How does a binder grip a helical surface where greasy side chains lie among negatively charged glutamates? Covering the former sheds water favorably, but burying the latter without a polar partner is costly. That was the problem posed by this site on a bacterial LMP repeated region family protein, and the binder was a nanobody.

The target sequence, possibly a single domain of the protein, was: AEQLVTQLTTDDNKYQQIKETLETEVAAAKADVPADNPTKENYKSATEKLTAAITKATEAKKAIDQEIAEFEEAKNSYN

The starting nanobody was: QVQLQESGGGLVQAGGSLRLSCAASGRTISDYHMGWFRKAPGKEREFVAAILRLSGVTYYADSVKGRFAFSRDNAKNTVYLQMNSLKPEDTAVYYCVAMEITRRSSNRLEVIDYWGQGTQVTVSS

Folding the sequences together gives this model.
């Protein structure tokens, strides 16, 4: 998750909404594991939420990267 | 489909400012890359600025960089072009454009665009 947050942190903030959503969802996943006597079910729930959050952020980043690439291609083909 | 209505044009002295608005109806602007183009008499239509649908990345023609700022207000379904430090060379009809870009194959993009009616900007010396 931290590596992905790093990849989502850019000077132009193009991934900022994705980053904020991911950070919120990671915090929610961590909250499923209590500090005292965590159960196997607690860890399973946290892992499922974390995996879903990472997948969602990864796919959203791909969509942004594709939109930028396609716009640049369209712009260049008219020169 | 999407209908675009520009406003905010007019006559302004060189060095002055105008803000153009483009209100959309029929569809939400969050579905499109939004852009501004302009057409001056005796010149070909010229790209001015764009703001991308998902990322919000902005592009500007070199002739307007640092003077124009493009923004989007999804709640009002409206985009704005703030034009500062205006020059007589900026005189033109300004068009708001909504653009869909779809990849049809590895080598082909389809661009579908929807245009407003235009708003006249006249910059006097």
């Amino acid at each position: 998750a931290e590596q992905l947050v790093t990849q989502l942190t850019t000077d132009d903030n193009k991934y900022q909404q994705i980053k904020e959503t991911l950070e919120t969802e990671v915090a929610a996943a961590k909250a499923d594991v209590p500090a005292d006597n965590p159960t196997k079910e607690n860890y399973k729930s946290a892992t499922e939420k974390l995996t879903a959050a990472i997948t969602k952020a990864t796919e959203a980043k791909k969509a942004i990267d594709q939109e930028i690439a396609e716009f640049e291609e369209a712009k260049n083909s008219y020169n | 489909q999407v209908q675009l209505q520009e406003s905010g044009g007019g006559l302004v002295q060189a060095g002055g400012s105008l803000r153009l608005s483009c209100a959309a109806s029929g569809r939400t602007i969050s579905d499109y890359h939004m852009g501004w183009f302009r057409k001056a008499p005796g010149k070909e239509r010229e790209f001015v600025a764009a703001i991308l649908r998902l990322s919000g990345v902005t592009y500007y023609a070199d002739s307007v960089k640092g003077r124009f700022a493009f923004s989007r207000d999804n709640a009002k379904n409206t985009v704005y072009l703030q034009m500062n430090s205006l020059k007589p060379e900026d005189t033109a009809v300004y068009y708001c454009v909504a653009m869909e870009i779809t990849r049809r194959s590895s080598n082909r993009l389809e661009v579908i665009d929807y245009w407003g009616q235009g708003t006249q900007v006249t910059v006097s010396s």

Every structure and binding change here was predicted by computation, and none was measured. Numbering runs sequentially along each chain, without an antibody scheme. A script made each mutant from the best design so far, the parent.

We begin in the binder's CDR2 loop with p.Leu52Ser. The leucine lay against the target's Glu67, Ile68 and Phe71. This mutant was predicted to be a far poorer binder than the parent. The model could not place it reliably, so there were no contacts to read, but a small polar serine probably fitted that greasy patch badly.

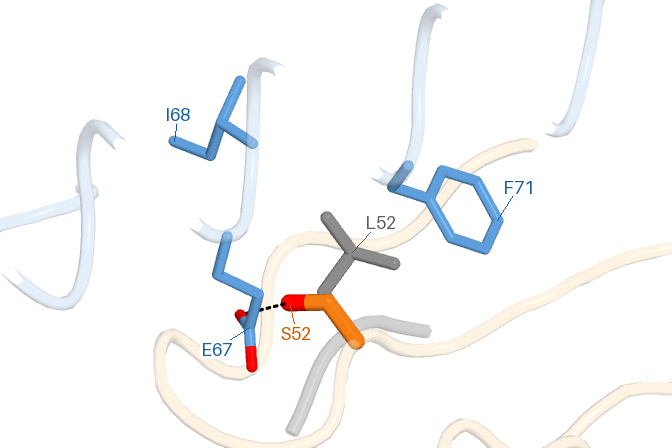
The p.Leu52Ser edit beside the target's Glu67, Ile68 and Phe71, with the old side chain gray, the new one orange and target residues blue. Here and below, any dashes link polar atoms that lie close in one sampled model; some don't hold up in repeat predictions, and the text doesn't count them.

In CDR1, p.His33Gln replaced a histidine that rested on the target's Glu67 and Phe71. Predicted affinity improved. The glutamine gave up Phe71 but stayed against Glu67 and hydrogen-bonded to it, suggesting that a flexible amide suited this carboxylate better. The mutant became the parent.

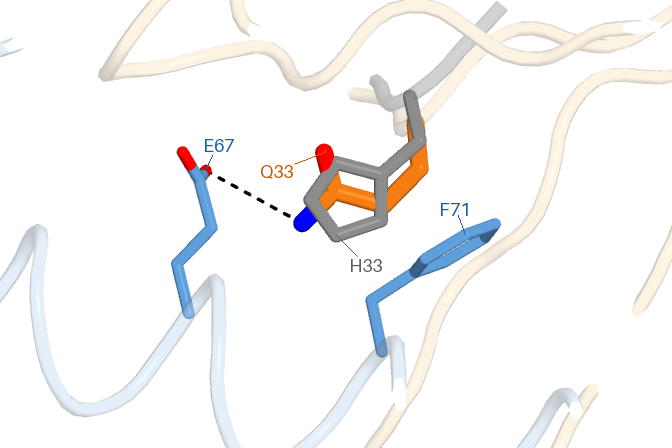
The p.His33Gln edit with the target's Glu67 and Phe71.

In CDR3, p.Val111Glu changed a valine that only grazed the target's Ala74 and Tyr78. Per the model, the edit probably enhanced recognition. The glutamate lay against Tyr78 and hydrogen-bonded to it, while the binder's Phe47 gained contact with Lys75 and Tyr78, and its Met99 with Phe71. A longer, polar side chain seemed to anchor this end of the site, and the edit was carried forward.

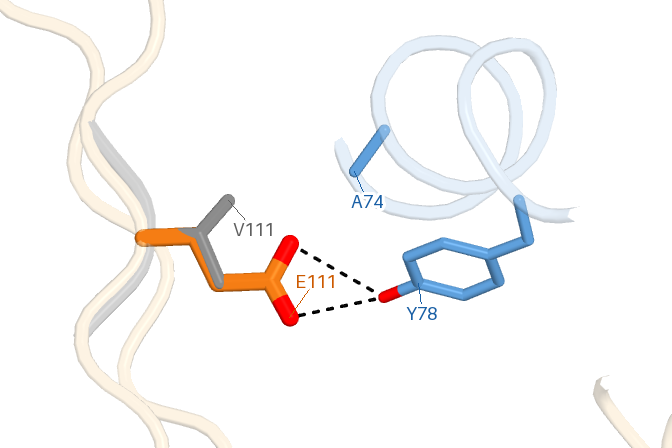
The p.Val111Glu edit with the target's Ala74 and Tyr78.

Back in CDR2 came p.Tyr59Arg. The tyrosine touched the target's Phe71, Glu72 and Lys75 and hydrogen-bonded to Glu72. The mutant was likely a much weaker binder than the parent. Arginine kept Phe71 and formed a salt bridge with Glu72, but lost Lys75, and the binder's Phe47 left Tyr78. The charge pair apparently could not replace a broad ring with a hydroxyl.

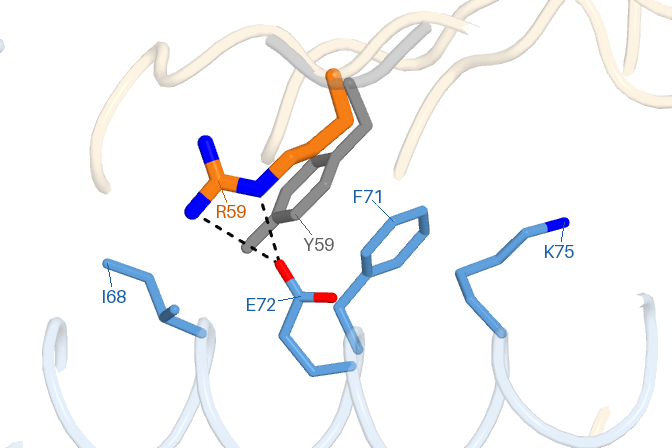
The p.Tyr59Arg edit with the target's Ile68, Phe71, Glu72 and Lys75.

With p.Leu52Phe we return to the leucine against the target's Glu67, Ile68 and Phe71. Computed affinity fell sharply, and no trustworthy complex emerged. Taken with the serine mutant, this suggested that the position needed leucine's size and shape as well as its greasiness.

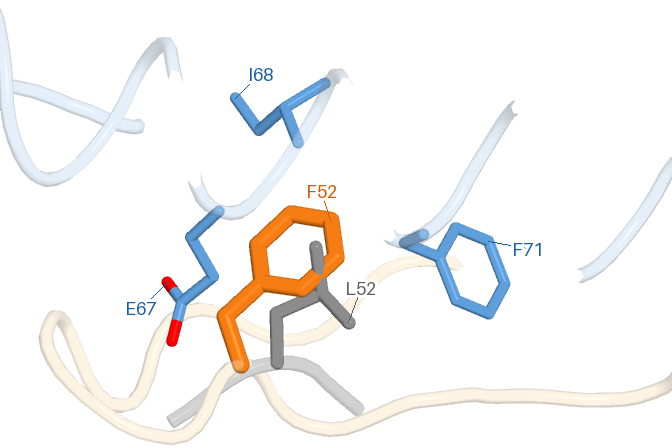
The p.Leu52Phe edit with the target's Glu67, Ile68 and Phe71.

The edit p.Asp113Asn removed a negative charge from a CDR3 residue that had no stable contact with the target. The model indicated better recognition. Asparagine made no lasting contact either, but in the binder's framework Glu46 now touched the target's Asn79, and Phe47 formed a backbone-to-backbone hydrogen bond with it. Less repulsion from an acidic target might have helped, though the contacts did not show how. This mutant became the parent.

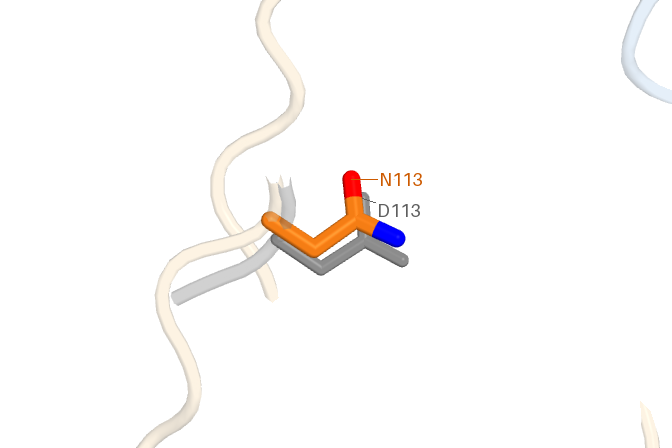
The p.Asp113Asn edit, with no target residue close enough to be drawn.

Next, p.Tyr59Met replaced the tyrosine that spanned the target's Phe71, Glu72 and Lys75. It likely made a far poorer binder than the parent. Methionine touched Ile68, Phe71 and Glu72, but lost Lys75 and the hydrogen bond to Glu72. Despite new contacts elsewhere, the binder's Glu44, Arg45 and Glu46 all let go of Asn79. As with arginine, a flexible chain seemed a poor substitute for the ring.

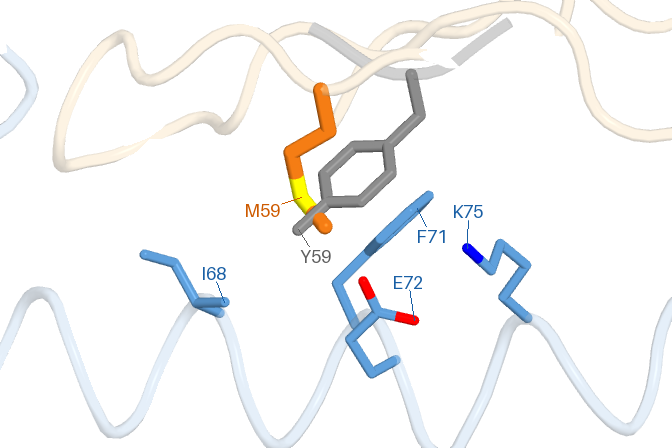
The p.Tyr59Met edit with the target's Ile68, Phe71, Glu72 and Lys75.

In CDR3, p.Leu109Ile reshaped a side chain lying across the target's Glu70, Glu73 and Ala74. Predicted affinity was roughly maintained. Isoleucine kept both glutamates but missed Ala74, while the binder's Arg103 came against Glu70. A similar hydrocarbon volume probably sufficed, and the parent kept its leucine.

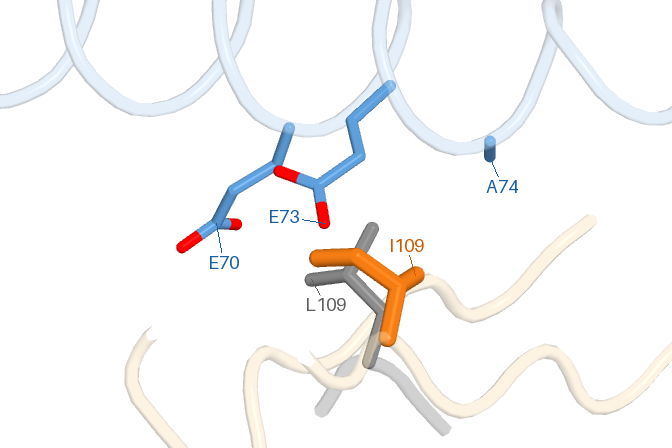
The p.Leu109Ile edit with the target's Glu70, Glu73 and Ala74.

The edit p.Ala50Trp enlarged a CDR2 alanine that sat against the target's Phe71. According to the model, it probably impaired recognition severely. No dependable binding arrangement was found, perhaps because an indole could not fit where a methyl group already reached the target's ring.

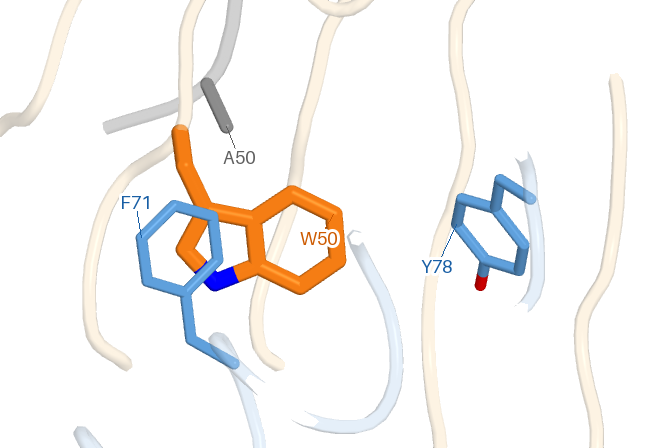
The p.Ala50Trp edit with the target's Phe71 and Tyr78.

Nearby, p.Arg53Lys altered a residue whose backbone hydrogen-bonded to the target's Glu67. The mutant was likely on par with the parent. Lysine only brushed Glu67, so either that bond mattered little or the retained positive charge was enough. The edit was not kept.

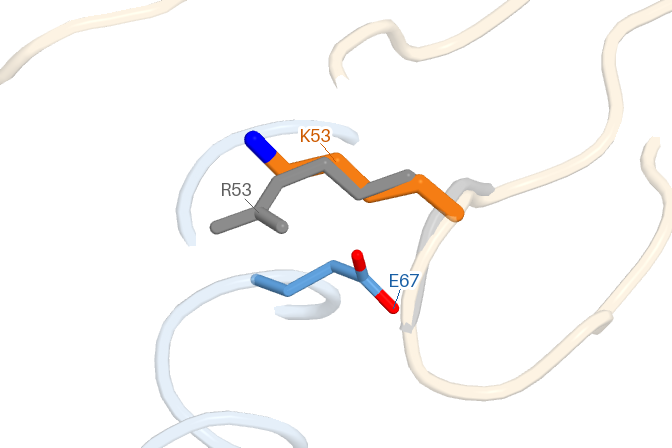
The p.Arg53Lys edit with the target's Glu67.

In CDR3, p.Ile101Arg replaced an isoleucine nestled against the target's Phe71 and Ala74. Modelled affinity worsened greatly. Arginine merely skimmed Glu70, Phe71 and Ala74. The binder's Gln33 shifted from Glu67 to Phe71, and its Glu44 lost the hydrogen bond to Asn79. A long, charged side chain probably disrupted this nonpolar spot, even with a glutamate nearby.

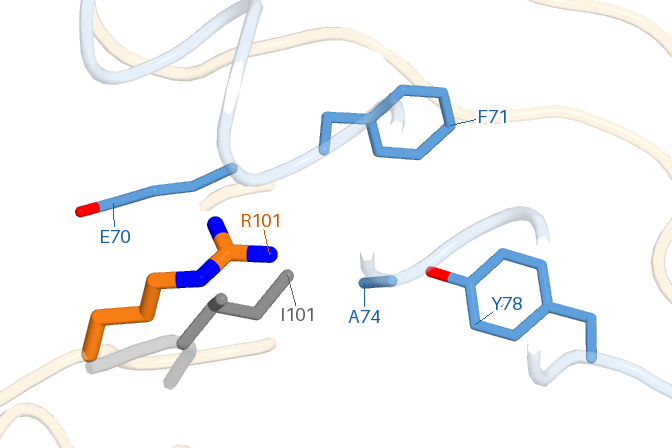
The p.Ile101Arg edit with the target's Glu70, Phe71, Ala74 and Tyr78.

Then p.Leu109Trp put a large aromatic group in place of the leucine over the target's Glu70, Glu73 and Ala74. The model pointed to a severe loss of recognition and could not settle on a complex. Since isoleucine had been tolerated, excess bulk was the likely cause.

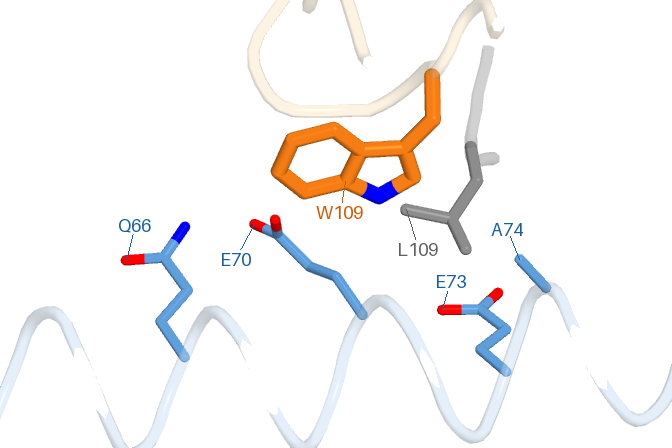
The p.Leu109Trp edit with the target's Gln66, Glu70, Glu73 and Ala74.

The edit p.Arg103Leu replaced the CDR3 arginine that formed a salt bridge with the target's Glu73. This was likely a far weaker binder than the parent, and its position on the target was left uncertain. Leucine presumably deprived an acidic patch of its positive partner.

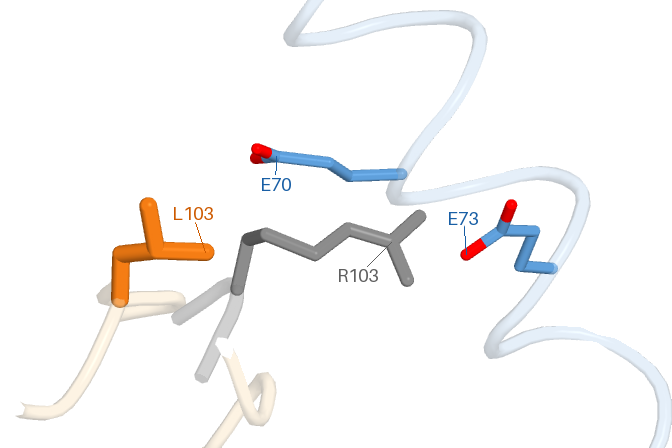
The p.Arg103Leu edit with the target's Glu70 and Glu73.

With p.Glu111Val, the glutamate that touched and hydrogen-bonded to the target's Tyr78 reverted to the starting residue. Predicted affinity dropped steeply. Valine made only glancing contact with Ala74, and the binder's Glu44, Arg45 and Glu46 lost Asn79. This supported the idea that the bond to Tyr78 helped hold the target's tail against the framework.

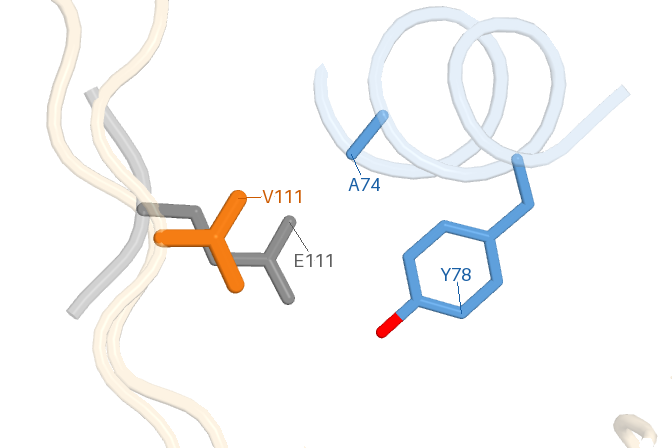
The p.Glu111Val edit with the target's Ala74 and Tyr78.

In CDR2, p.Leu54Glu changed a leucine that touched the target's Ala63 and Glu67 and hydrogen-bonded to Glu67 through its backbone. Per the model, recognition probably suffered badly. Glutamate kept the Glu67 contacts but lost Ala63, and the binder's Glu46 left Asn79. The edit likely traded a nonpolar contact for repulsion between carboxylates.

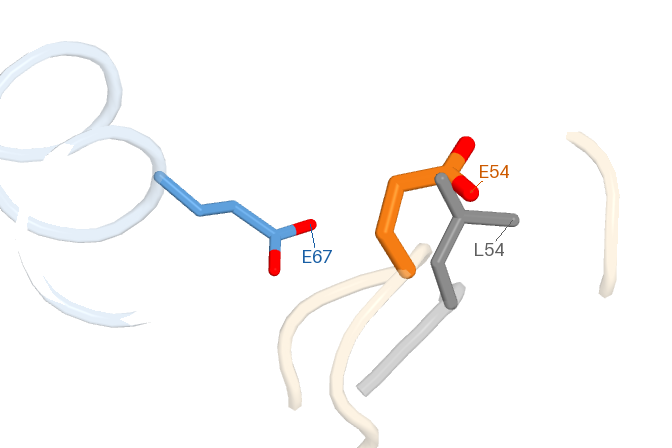
The p.Leu54Glu edit with the target's Glu67, the old binder laid onto the new pose.

The edit p.Leu109Ala shortened the leucine spanning the target's Glu70, Glu73 and Ala74. The mutant was expected to bind far less well than the parent. Alanine held no persistent contact, and hydrogen bonds vanished from the binder's Gln33 to Glu67 and from its Glu44 and Arg45 to Asn79. Too little volume here seemed as harmful as too much.

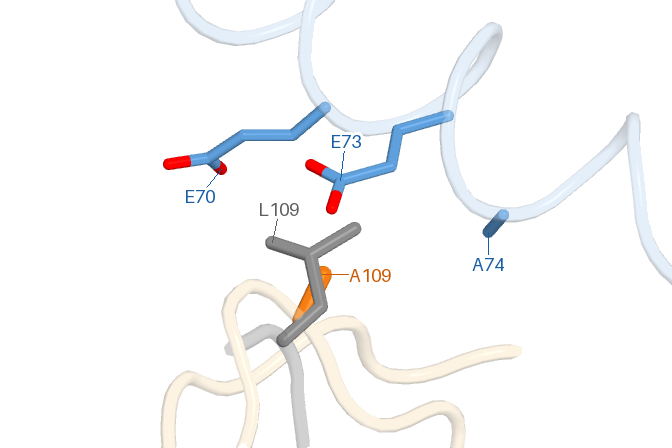
The p.Leu109Ala edit with the target's Glu70, Glu73 and Ala74.

The best design overall carried p.His33Gln, p.Val111Glu and p.Asp113Asn. It was predicted to bind far better than the start, through a confidently modelled interface.

Its sequence was: QVQLQESGGGLVQAGGSLRLSCAASGRTISDYQMGWFRKAPGKEREFVAAILRLSGVTYYADSVKGRFAFSRDNAKNTVYLQMNSLKPEDTAVYYCVAMEITRRSSNRLEEINYWGQGTQVTVSS

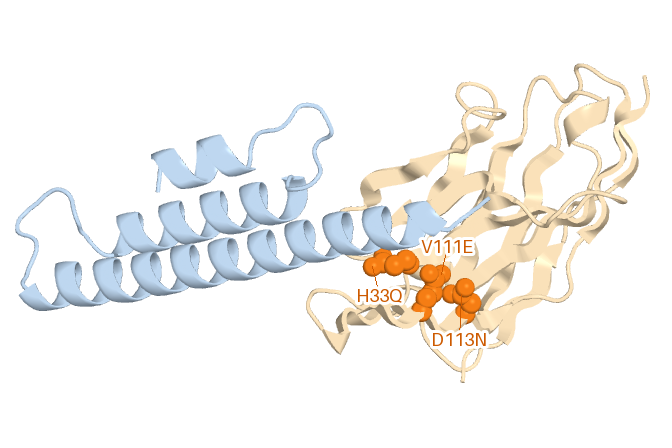
The final complex, with the target pale blue, the binder pale orange and side chains that differ from the start as orange spheres.

So what did this target want? The predictions favored a close-fitting nonpolar surround for its Phe71, with the binder's small Ala50, aliphatic Leu52 and Ile101, and aromatic Tyr59, whose hydroxyl could also serve Glu72. On the flanks they favored leucine at binder position 54 and leucine or isoleucine at 109.

Polar groups did best in specific pairings: the binder's Gln33 with the target's Glu67, Arg103 with Glu73, and Glu111 with Tyr78, beside the framework's hold on Asn79. Neutral asparagine was preferred to aspartate at 113, and either arginine or lysine served at 53. The predictions argued against bulky rings at 50, 52 and 109, shrinking 52 or 109, removing the ring at 59 or the charge at 103, and putting an acid at 54. Even on this acidic target, they did not favor arginine in place of the well-fitted residues at 59 and 101.